Engineer: The target is the EthD domain-containing protein from Paraburkholderia sacchari: MFTAVILMKRKDGTTREEFLDYYRDRHGPLMVTLMKDKGLVSYEHFPLNLDAYPGLHLSPEAKEWDAVSIYTYESQQKCEECWSIPEVIVDSQNFMNQTTMITIPVDRRMVFP

The starting nanobody, numbered sequentially along its chain, is: QVQLVESGGGLVQPRGSLRLSCAASGFEVRLFLMSWYRQAPGKEREMVSTIEAGDGSTNYSDSVKGRFTISRDNAKNTVYLHMNSLKPEDTAVYYCNAEMMMFSPWGQGTQVTVSS

Predicted structure:
């Protein structure tokens, strides 16, 4: 298993609403279509909604980001193959800032449930 | 499977020429920044040349500018380094690299030796 956490910012010149709508309605379903038979095990969206939690102590750095994705693949090789698909690259550029994207490989651990 | 395989290295006399090839599989070279690096014994790996995704804008280190040319053949999914006016200082292992969205794969390298 290979799991990666992706931090992303919206494409310059777009609103947060435009970004989150594209992410939910267009990008997410497309990634599933392209990857589900190519070693994708799970794919989770974590749109940030920092203003919805009044009184919560937030690091200033959290406000720089718009969403987190978590992808799990059967292997690192399968992840590399999926992210080499031209349509994955093109569609990512339609709604997010590709140059500031952060990829963090992680060891997934279920502590509860 | 994503792979980069370099070839075309060898022994050449000073002022000679070589063409290195970087054959890519598992992705399209036109979509990413492709680079040649080299590493001489006891030295750090250094950038030699780059070719940009899309329009194919090129860059060169000062040590090779005017002597080396990077090119890309999208139909063959291959990047080339044409090396002219070779010097003993060009002796190194030459590596191909792609800067992809989530990772930057490297080839295993090809040895270029310029006899003195």
């Amino acid at each position: 298993m290979f799991t990666a956490v992706i931090l992303m910012k919206r494409k310059d010149g777009t609103t947060r609403e435009e970004f989150l709508d594209y992410y939910r309605d267009r990008h997410g379903p497309l990634m599933v279509t392209l990857m589900k038979d190519k070693g994708l095990v799970s794919y989770e969206h974590f749109p940030l909604n920092l203003d919805a939690y009044p009184g919560l102590h937030l690091s200033p750095e959290a406000k720089e980001w718009d969403a987190v994705s978590i992808y799990t693949y059967e292997s690192q090789q399968k992840c590399e193959e999926c992210w080499s698909i031209p349509e994955v690259i093109v569609d990512s550029q339609n709604f997010m800032n590709q140059t500031t994207m952060i990829t963090i490989p992680v060891d997934r651990r279920m502590v509860f449930p | 499977q994503v792979q980069l395989v370099e070839s075309g290295g060898g022994l050449v006399q000073p002022r000679g020429s070589l063409r290195l090839s970087c054959a890519a599989s598992g992705f399209e070279v036109r979509l990413f920044l492709m680079s040649w690096y080299r590493q001489a014994p006891g030295k750090e790996r250094e950038m030699v040349s780059t070719i940009e995704a899309g329009d194919g804008s090129t860059n060169y280190s000062d040590s090779v500018k005017g002597r080396f040319t990077i090119s890309r053949d999208n139909a063959k999914n291959t990047v080339y380094l044409h090396m002219n006016s070779l010097k003993p200082e060009d002796t190194a292992v030459y590596y191909c690299n792609a800067e992809m969205m989530m990772f930057s794969p490297w080839g295993q390298g090809t040895q270029v030796t310029v006899s003195s």

Analyst: All structures and binding effects here are model predictions, so experiments might show something different.

Engineer: The first step changes the binder by F27E+F103S. What happens?

Analyst: It scores below the start, and no reliable pose emerges. F27 in CDR1 only grazed the target's S84, while F103 in CDR3 rested against its E80. Removing aromatic bulk may weaken the fit, but neither change is tested alone.

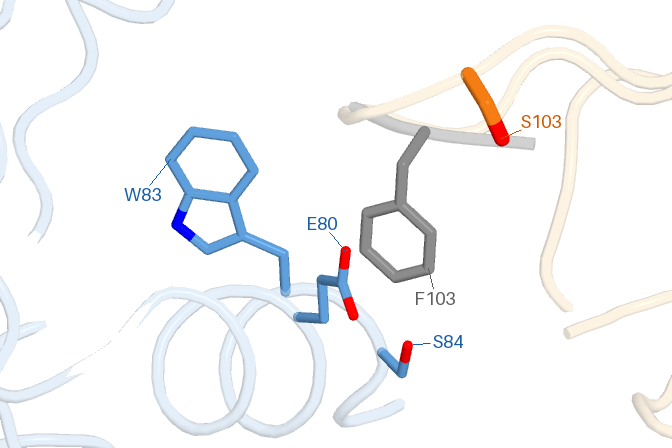
F103S near the target's E80, W83 and S84, with the old side chain gray, the new one orange and target residues blue. Each close-up shows one of several predicted models, with close polar atoms joined by dashes; the description keeps to bonds found in a majority of the models.

Engineer: What about L33Y, in CDR1?

Analyst: Predicted affinity is essentially unchanged. Neither leucine nor tyrosine makes lasting contact with the target, and the start remains the best design so far.

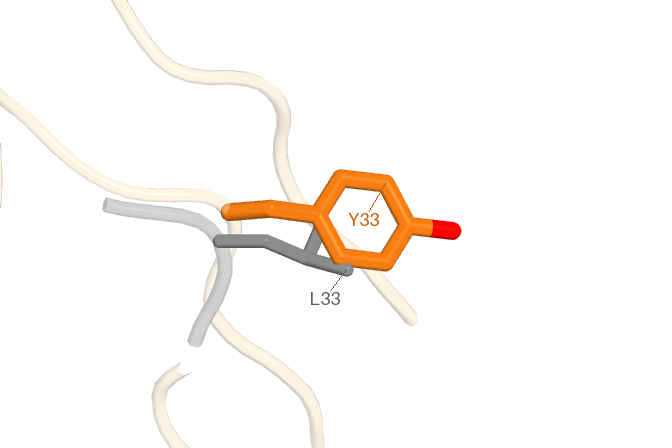
L33Y, with no target residue close enough to draw.

Engineer: And E99D, in CDR3?

Analyst: That is superior by the score, so it is carried forward. Glutamate had no stable contact, whereas the shorter aspartate brushes the target's Q98. The binder's F32 also gains contact with the target's S84, and F103 with its W83, suggesting that the shorter side chain lets the loops settle closer.

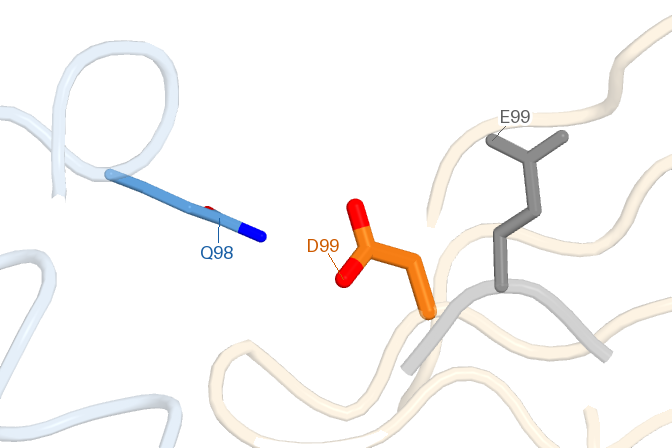
E99D beside the target's Q98.

Engineer: How does F32H+M101I do on top of that?

Analyst: Predicted affinity rises, and both changes stay. In CDR1, H32 keeps phenylalanine's contact with the target's I89 but loses S84. In CDR3, I101 retains the target's W83, I89, Q98 and M101, giving up S92 and M96. Hydrogen bonds appear from the binder's L31 backbone to the target's Q93, and from D99 to its Q98. A compact, branched side chain may suit this largely hydrophobic patch, though the credit can't be divided between the changes.

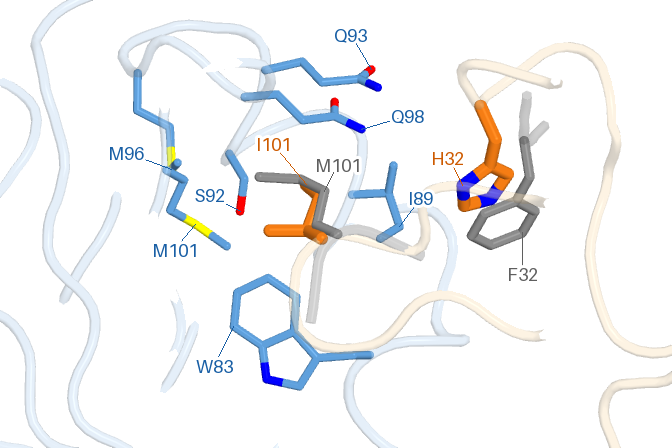
M101I and F32H with the target's W83, I89, S92, Q93, M96, Q98 and M101.

Engineer: What does L31Y+F103Y give?

Analyst: It scores below the best design so far. In CDR1, Y31 keeps the target's V90 and the backbone bond to Q93, but loses P86. Y103 still lies against the target's E80 and W83 and adds a hydrogen bond to S84. That extra bond isn't enough to make the pair favorable.

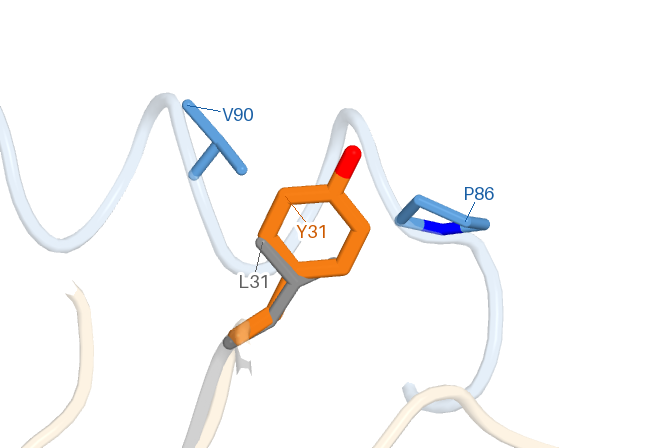
L31Y near the target's P86 and V90.

Engineer: Suppose we make I101P.

Analyst: Predicted affinity falls. Proline keeps the target's W83, I89 and M101 and gains a backbone hydrogen bond to T103, but leaves Q98. Despite some new packing elsewhere, the binder loses the L31 and D99 hydrogen bonds and F103's contact with the target's W83. Proline's rigid ring may reshape CDR3.

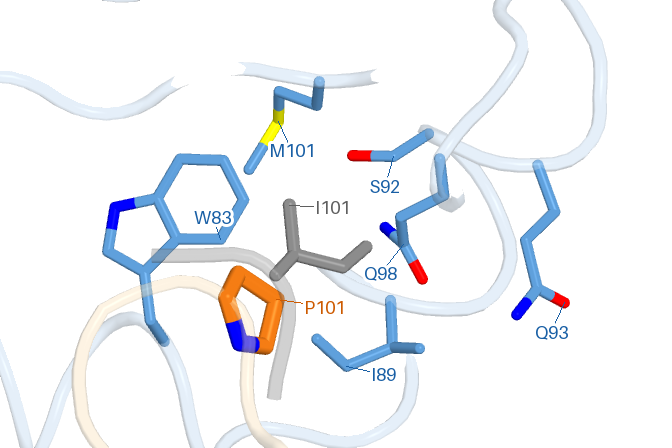
I101P among the target's W83, I89, S92, Q93, Q98 and M101.

Engineer: How about H32Y?

Analyst: It is far inferior by the score. Tyrosine touches the target's I89 just as histidine did, while the binder's M100 loses the target's S84. The larger ring may nudge CDR3, but the contacts hardly explain so large a drop.

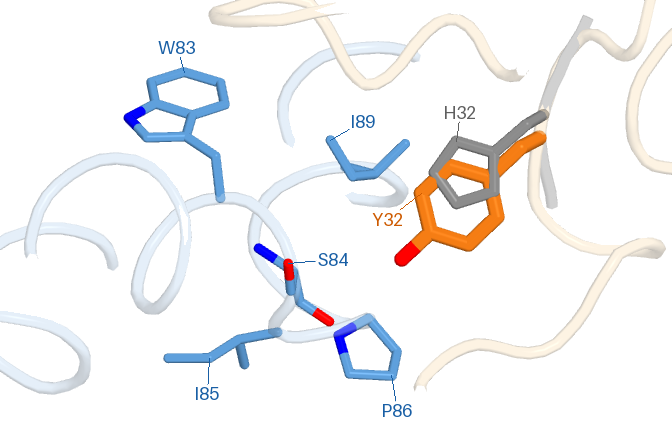
H32Y beside the target's W83, S84, I85, P86 and I89.

Engineer: And M102N, in CDR3?

Analyst: Predicted affinity falls sharply, and the binder can't be placed with confidence. Methionine reached the target's I6, on a strand, and the helical C79 and W83. Asparagine is probably too short and polar for that greasy recess.

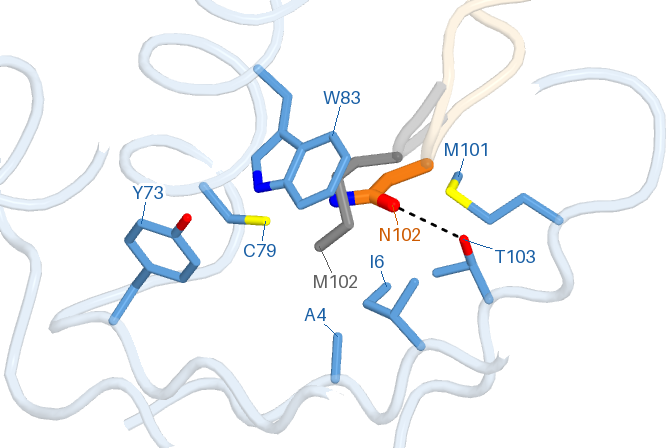
M102N with the target's A4, I6, Y73, C79, W83, M101 and T103.

Engineer: What comes of I101K?

Analyst: This scores below the best design so far. Lysine hydrogen-bonds to the backbone of the target's Q98, and through its own backbone to T103, but loses isoleucine's contact with W83. The binder's M102 gains some packing, yet the L31 and D99 hydrogen bonds go, as does F103's contact with the target's W83. New polar bonds seem a poor trade for packing against that tryptophan.

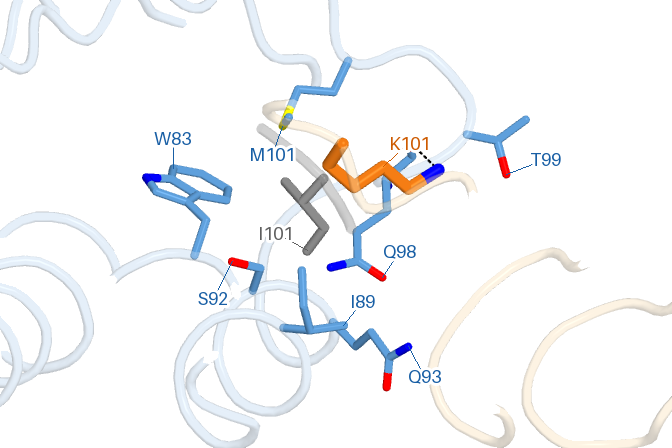
I101K among the target's W83, I89, S92, Q93, Q98, T99 and M101.

Engineer: Take G26S+D99G.

Analyst: The pair is heavily inferior by the score and has no dependable pose. G26 in CDR1 only skimmed the target's S84, while D99 packed against and hydrogen-bonded to its Q98. Gaining a glycine could loosen CDR3, and losing one could strain CDR1, so either may be responsible.

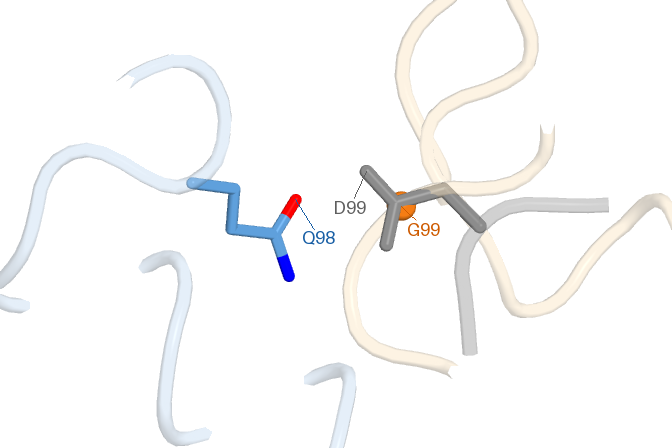
D99G beside the target's Q98.

Engineer: What happens with H32N+M102L?

Analyst: It scores far below the best design so far, with the pose left uncertain. H32 had covered the target's I89, and M102 its I6, C79 and W83. Leucine is hydrophobic but may lack methionine's reach and flexibility, although H32N could also account for the loss.

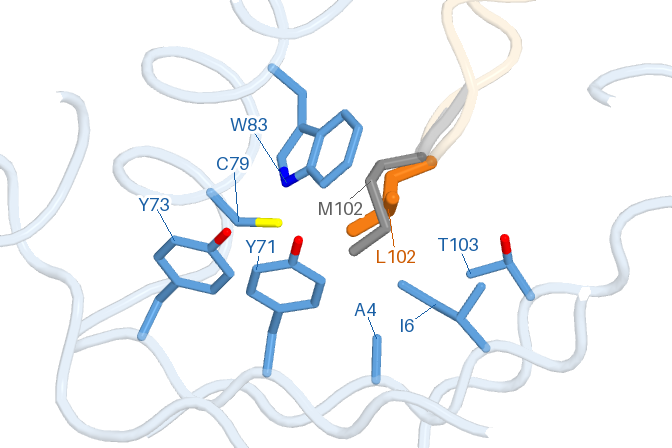
M102L with the target's A4, I6, Y71, Y73, C79, W83 and T103.

Engineer: And D99N?

Analyst: Predicted affinity holds about level, so D99 stays. Asparagine has only a glancing contact with the target's Q98, without aspartate's hydrogen bonds. That suggests a short polar side chain matters more here than the charge or those bonds.

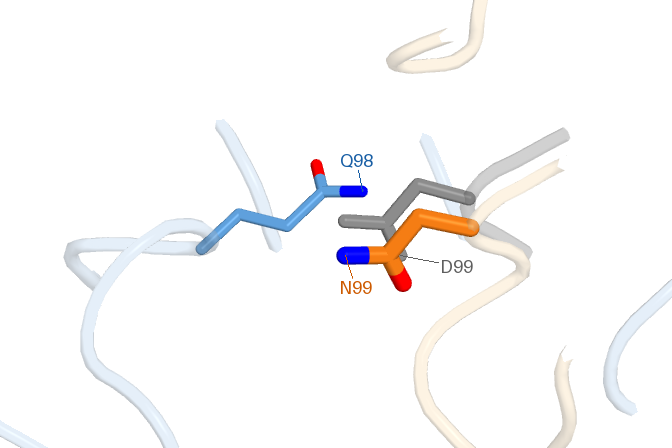
D99N next to the target's Q98.

Engineer: How does I101N fare?

Analyst: Predicted affinity falls steeply, and the binder shifts position. Asparagine gives up all of isoleucine's partners and touches the target's T103 instead. Other contacts form, but the L31 and D99 hydrogen bonds vanish and M102 leaves the target's I6. A small polar group apparently can't anchor the loop against W83 and I89.

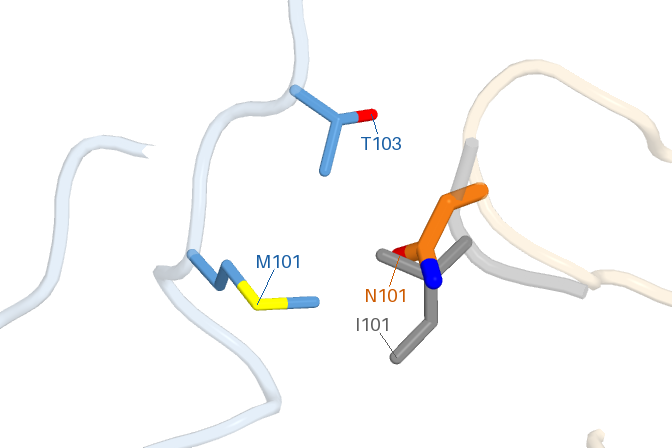
I101N near the target's M101 and T103, with the old binder laid onto the new pose.

Engineer: What about L31I+I101V?

Analyst: By the score, it is inferior. I31 keeps the target's P86 and trades V90 for I89, losing the backbone bond to Q93. V101 has the same partners as isoleucine, but D99 loses a hydrogen bond to the target's Q98. Shape seems to matter even among similar hydrophobic residues, though the two effects can't be separated.

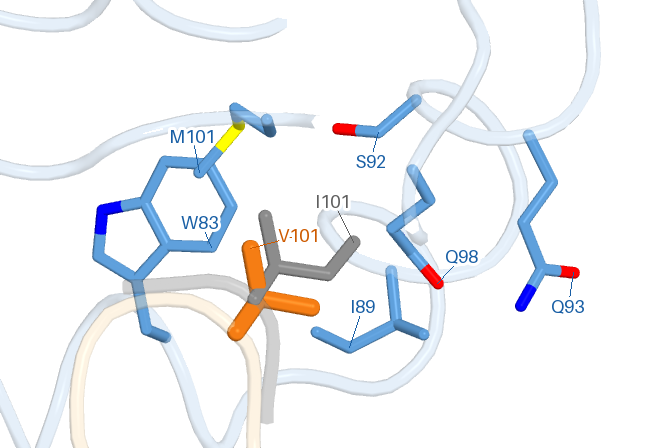
I101V among the target's W83, I89, S92, Q93, Q98 and M101.

Engineer: What does L33Y do on the current design?

Analyst: It scores above the best design so far and is kept. Leucine had no lasting contact, but tyrosine now lies against the target's Q98 and T99. This change was neutral at the start, so E99D, F32H and M101I may between them have brought the longer side chain within reach.

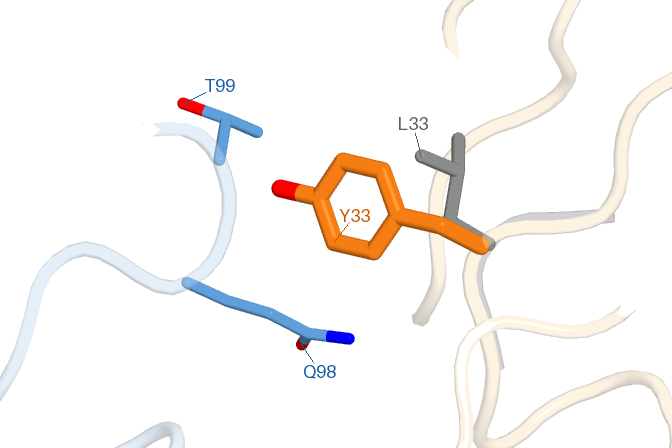
L33Y against the target's Q98 and T99.

Engineer: And D99R+F103L?

Analyst: Predicted affinity falls a long way, and no trustworthy pose remains. Long, positive arginine replaces the short acid beside the target's Q98, while leucine removes the ring that lay on its E80 and W83. Either could spoil the fit.

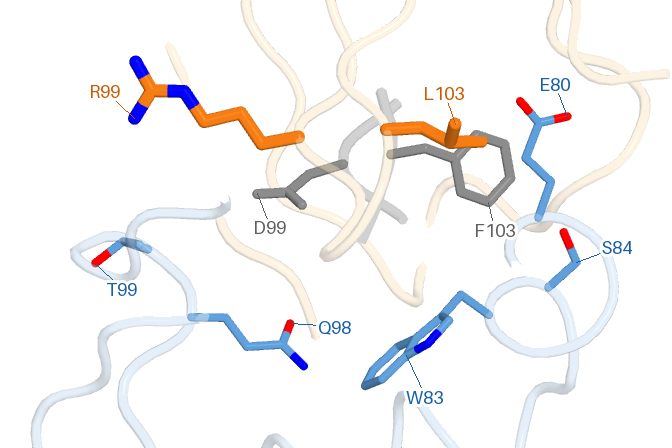
F103L and D99R with the target's E80, W83, S84, Q98 and T99.

Engineer: How does L31F+I101P turn out?

Analyst: It scores well below the best design so far, by a wide margin, and the pose moves. F31 touches the target's Q93 but loses the backbone bond, along with P86 and V90. P101 again leaves Q98. The binder's H32 and Y33 disengage, while its N-terminus meets the target's S84. Proline was already unfavorable alone, and the bulkier residue at 31 may add to the disruption.

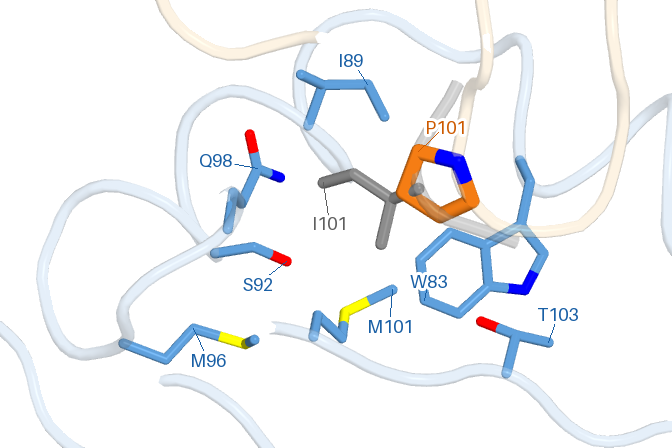
I101P among the target's W83, I89, S92, M96, Q98, M101 and T103.

Engineer: What about D99F?

Analyst: That design is greatly inferior by the score. Phenylalanine still touches the target's Q98 but makes no hydrogen bonds, and the binder's Y33 loses the target's Q98 and T99. Since asparagine lost those bonds without penalty, crowding by the ring is the likelier cause.

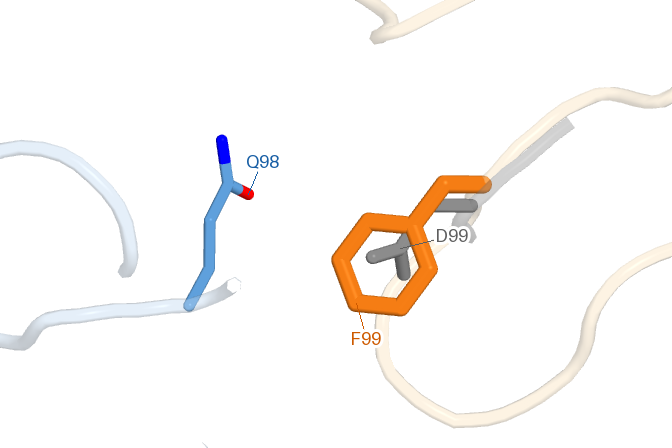
D99F beside the target's Q98.

Engineer: And A53V+F103R?

Analyst: Predicted affinity falls sharply, with no convincing placement of the binder. A53 in CDR2 was only just in contact with the target's Q93. Arginine might seem a match for the target's E80, but it replaces a ring that also covered W83. Valine's share in the loss is unknown.

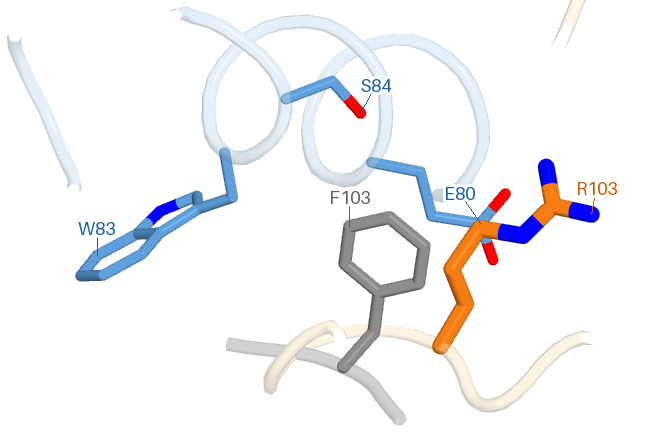
F103R near the target's E80, W83 and S84.

Engineer: Which design comes out best overall?

Analyst: The one carrying F32H+L33Y+E99D+M101I. It scores far above the start, and its predicted interface is moderately confident. Its sequence is: QVQLVESGGGLVQPRGSLRLSCAASGFEVRLHYMSWYRQAPGKEREMVSTIEAGDGSTNYSDSVKGRFTISRDNAKNTVYLHMNSLKPEDTAVYYCNADMIMFSPWGQGTQVTVSS

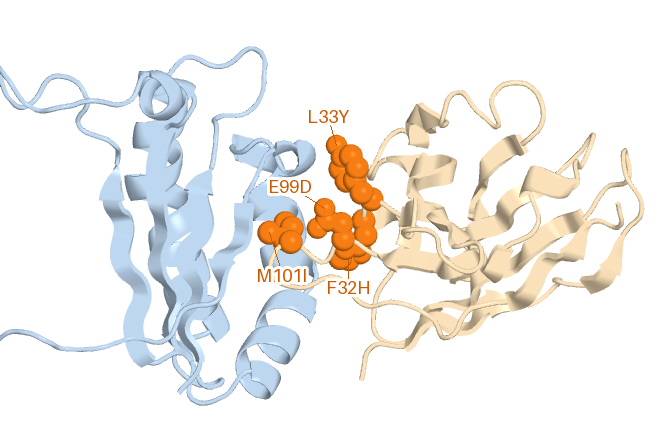
The final complex, with the target pale blue, the binder pale orange and side chains that differ from the start as orange spheres.

Engineer: So what does this target want from a binder?

Analyst: The predictions favor a hydrophobic CDR3 wrapped around the target's W83. At binder position 101, they favor isoleucine, against the target's W83, I89, Q98 and M101. At 102, flexible methionine reaches the target's I6, Y71, C79 and W83. Phenylalanine at 103 covers the target's E80 and W83, though its replacements were only tried in pairs, and M100 rests on its S84. Position 99 suits a short polar residue, aspartate or asparagine, facing the target's Q98.

In CDR1, the favored set is leucine at 31 against the target's P86 and V90, with a backbone bond to Q93, histidine at 32 on its I89, and tyrosine at 33 on its Q98 and T99. That tyrosine helps only with the earlier changes in place.

The predictions argue against proline, lysine or asparagine at 101, asparagine at 102, tyrosine at 32 and bulk at 99, and against giving up hydrophobic packing just to add a hydrogen bond.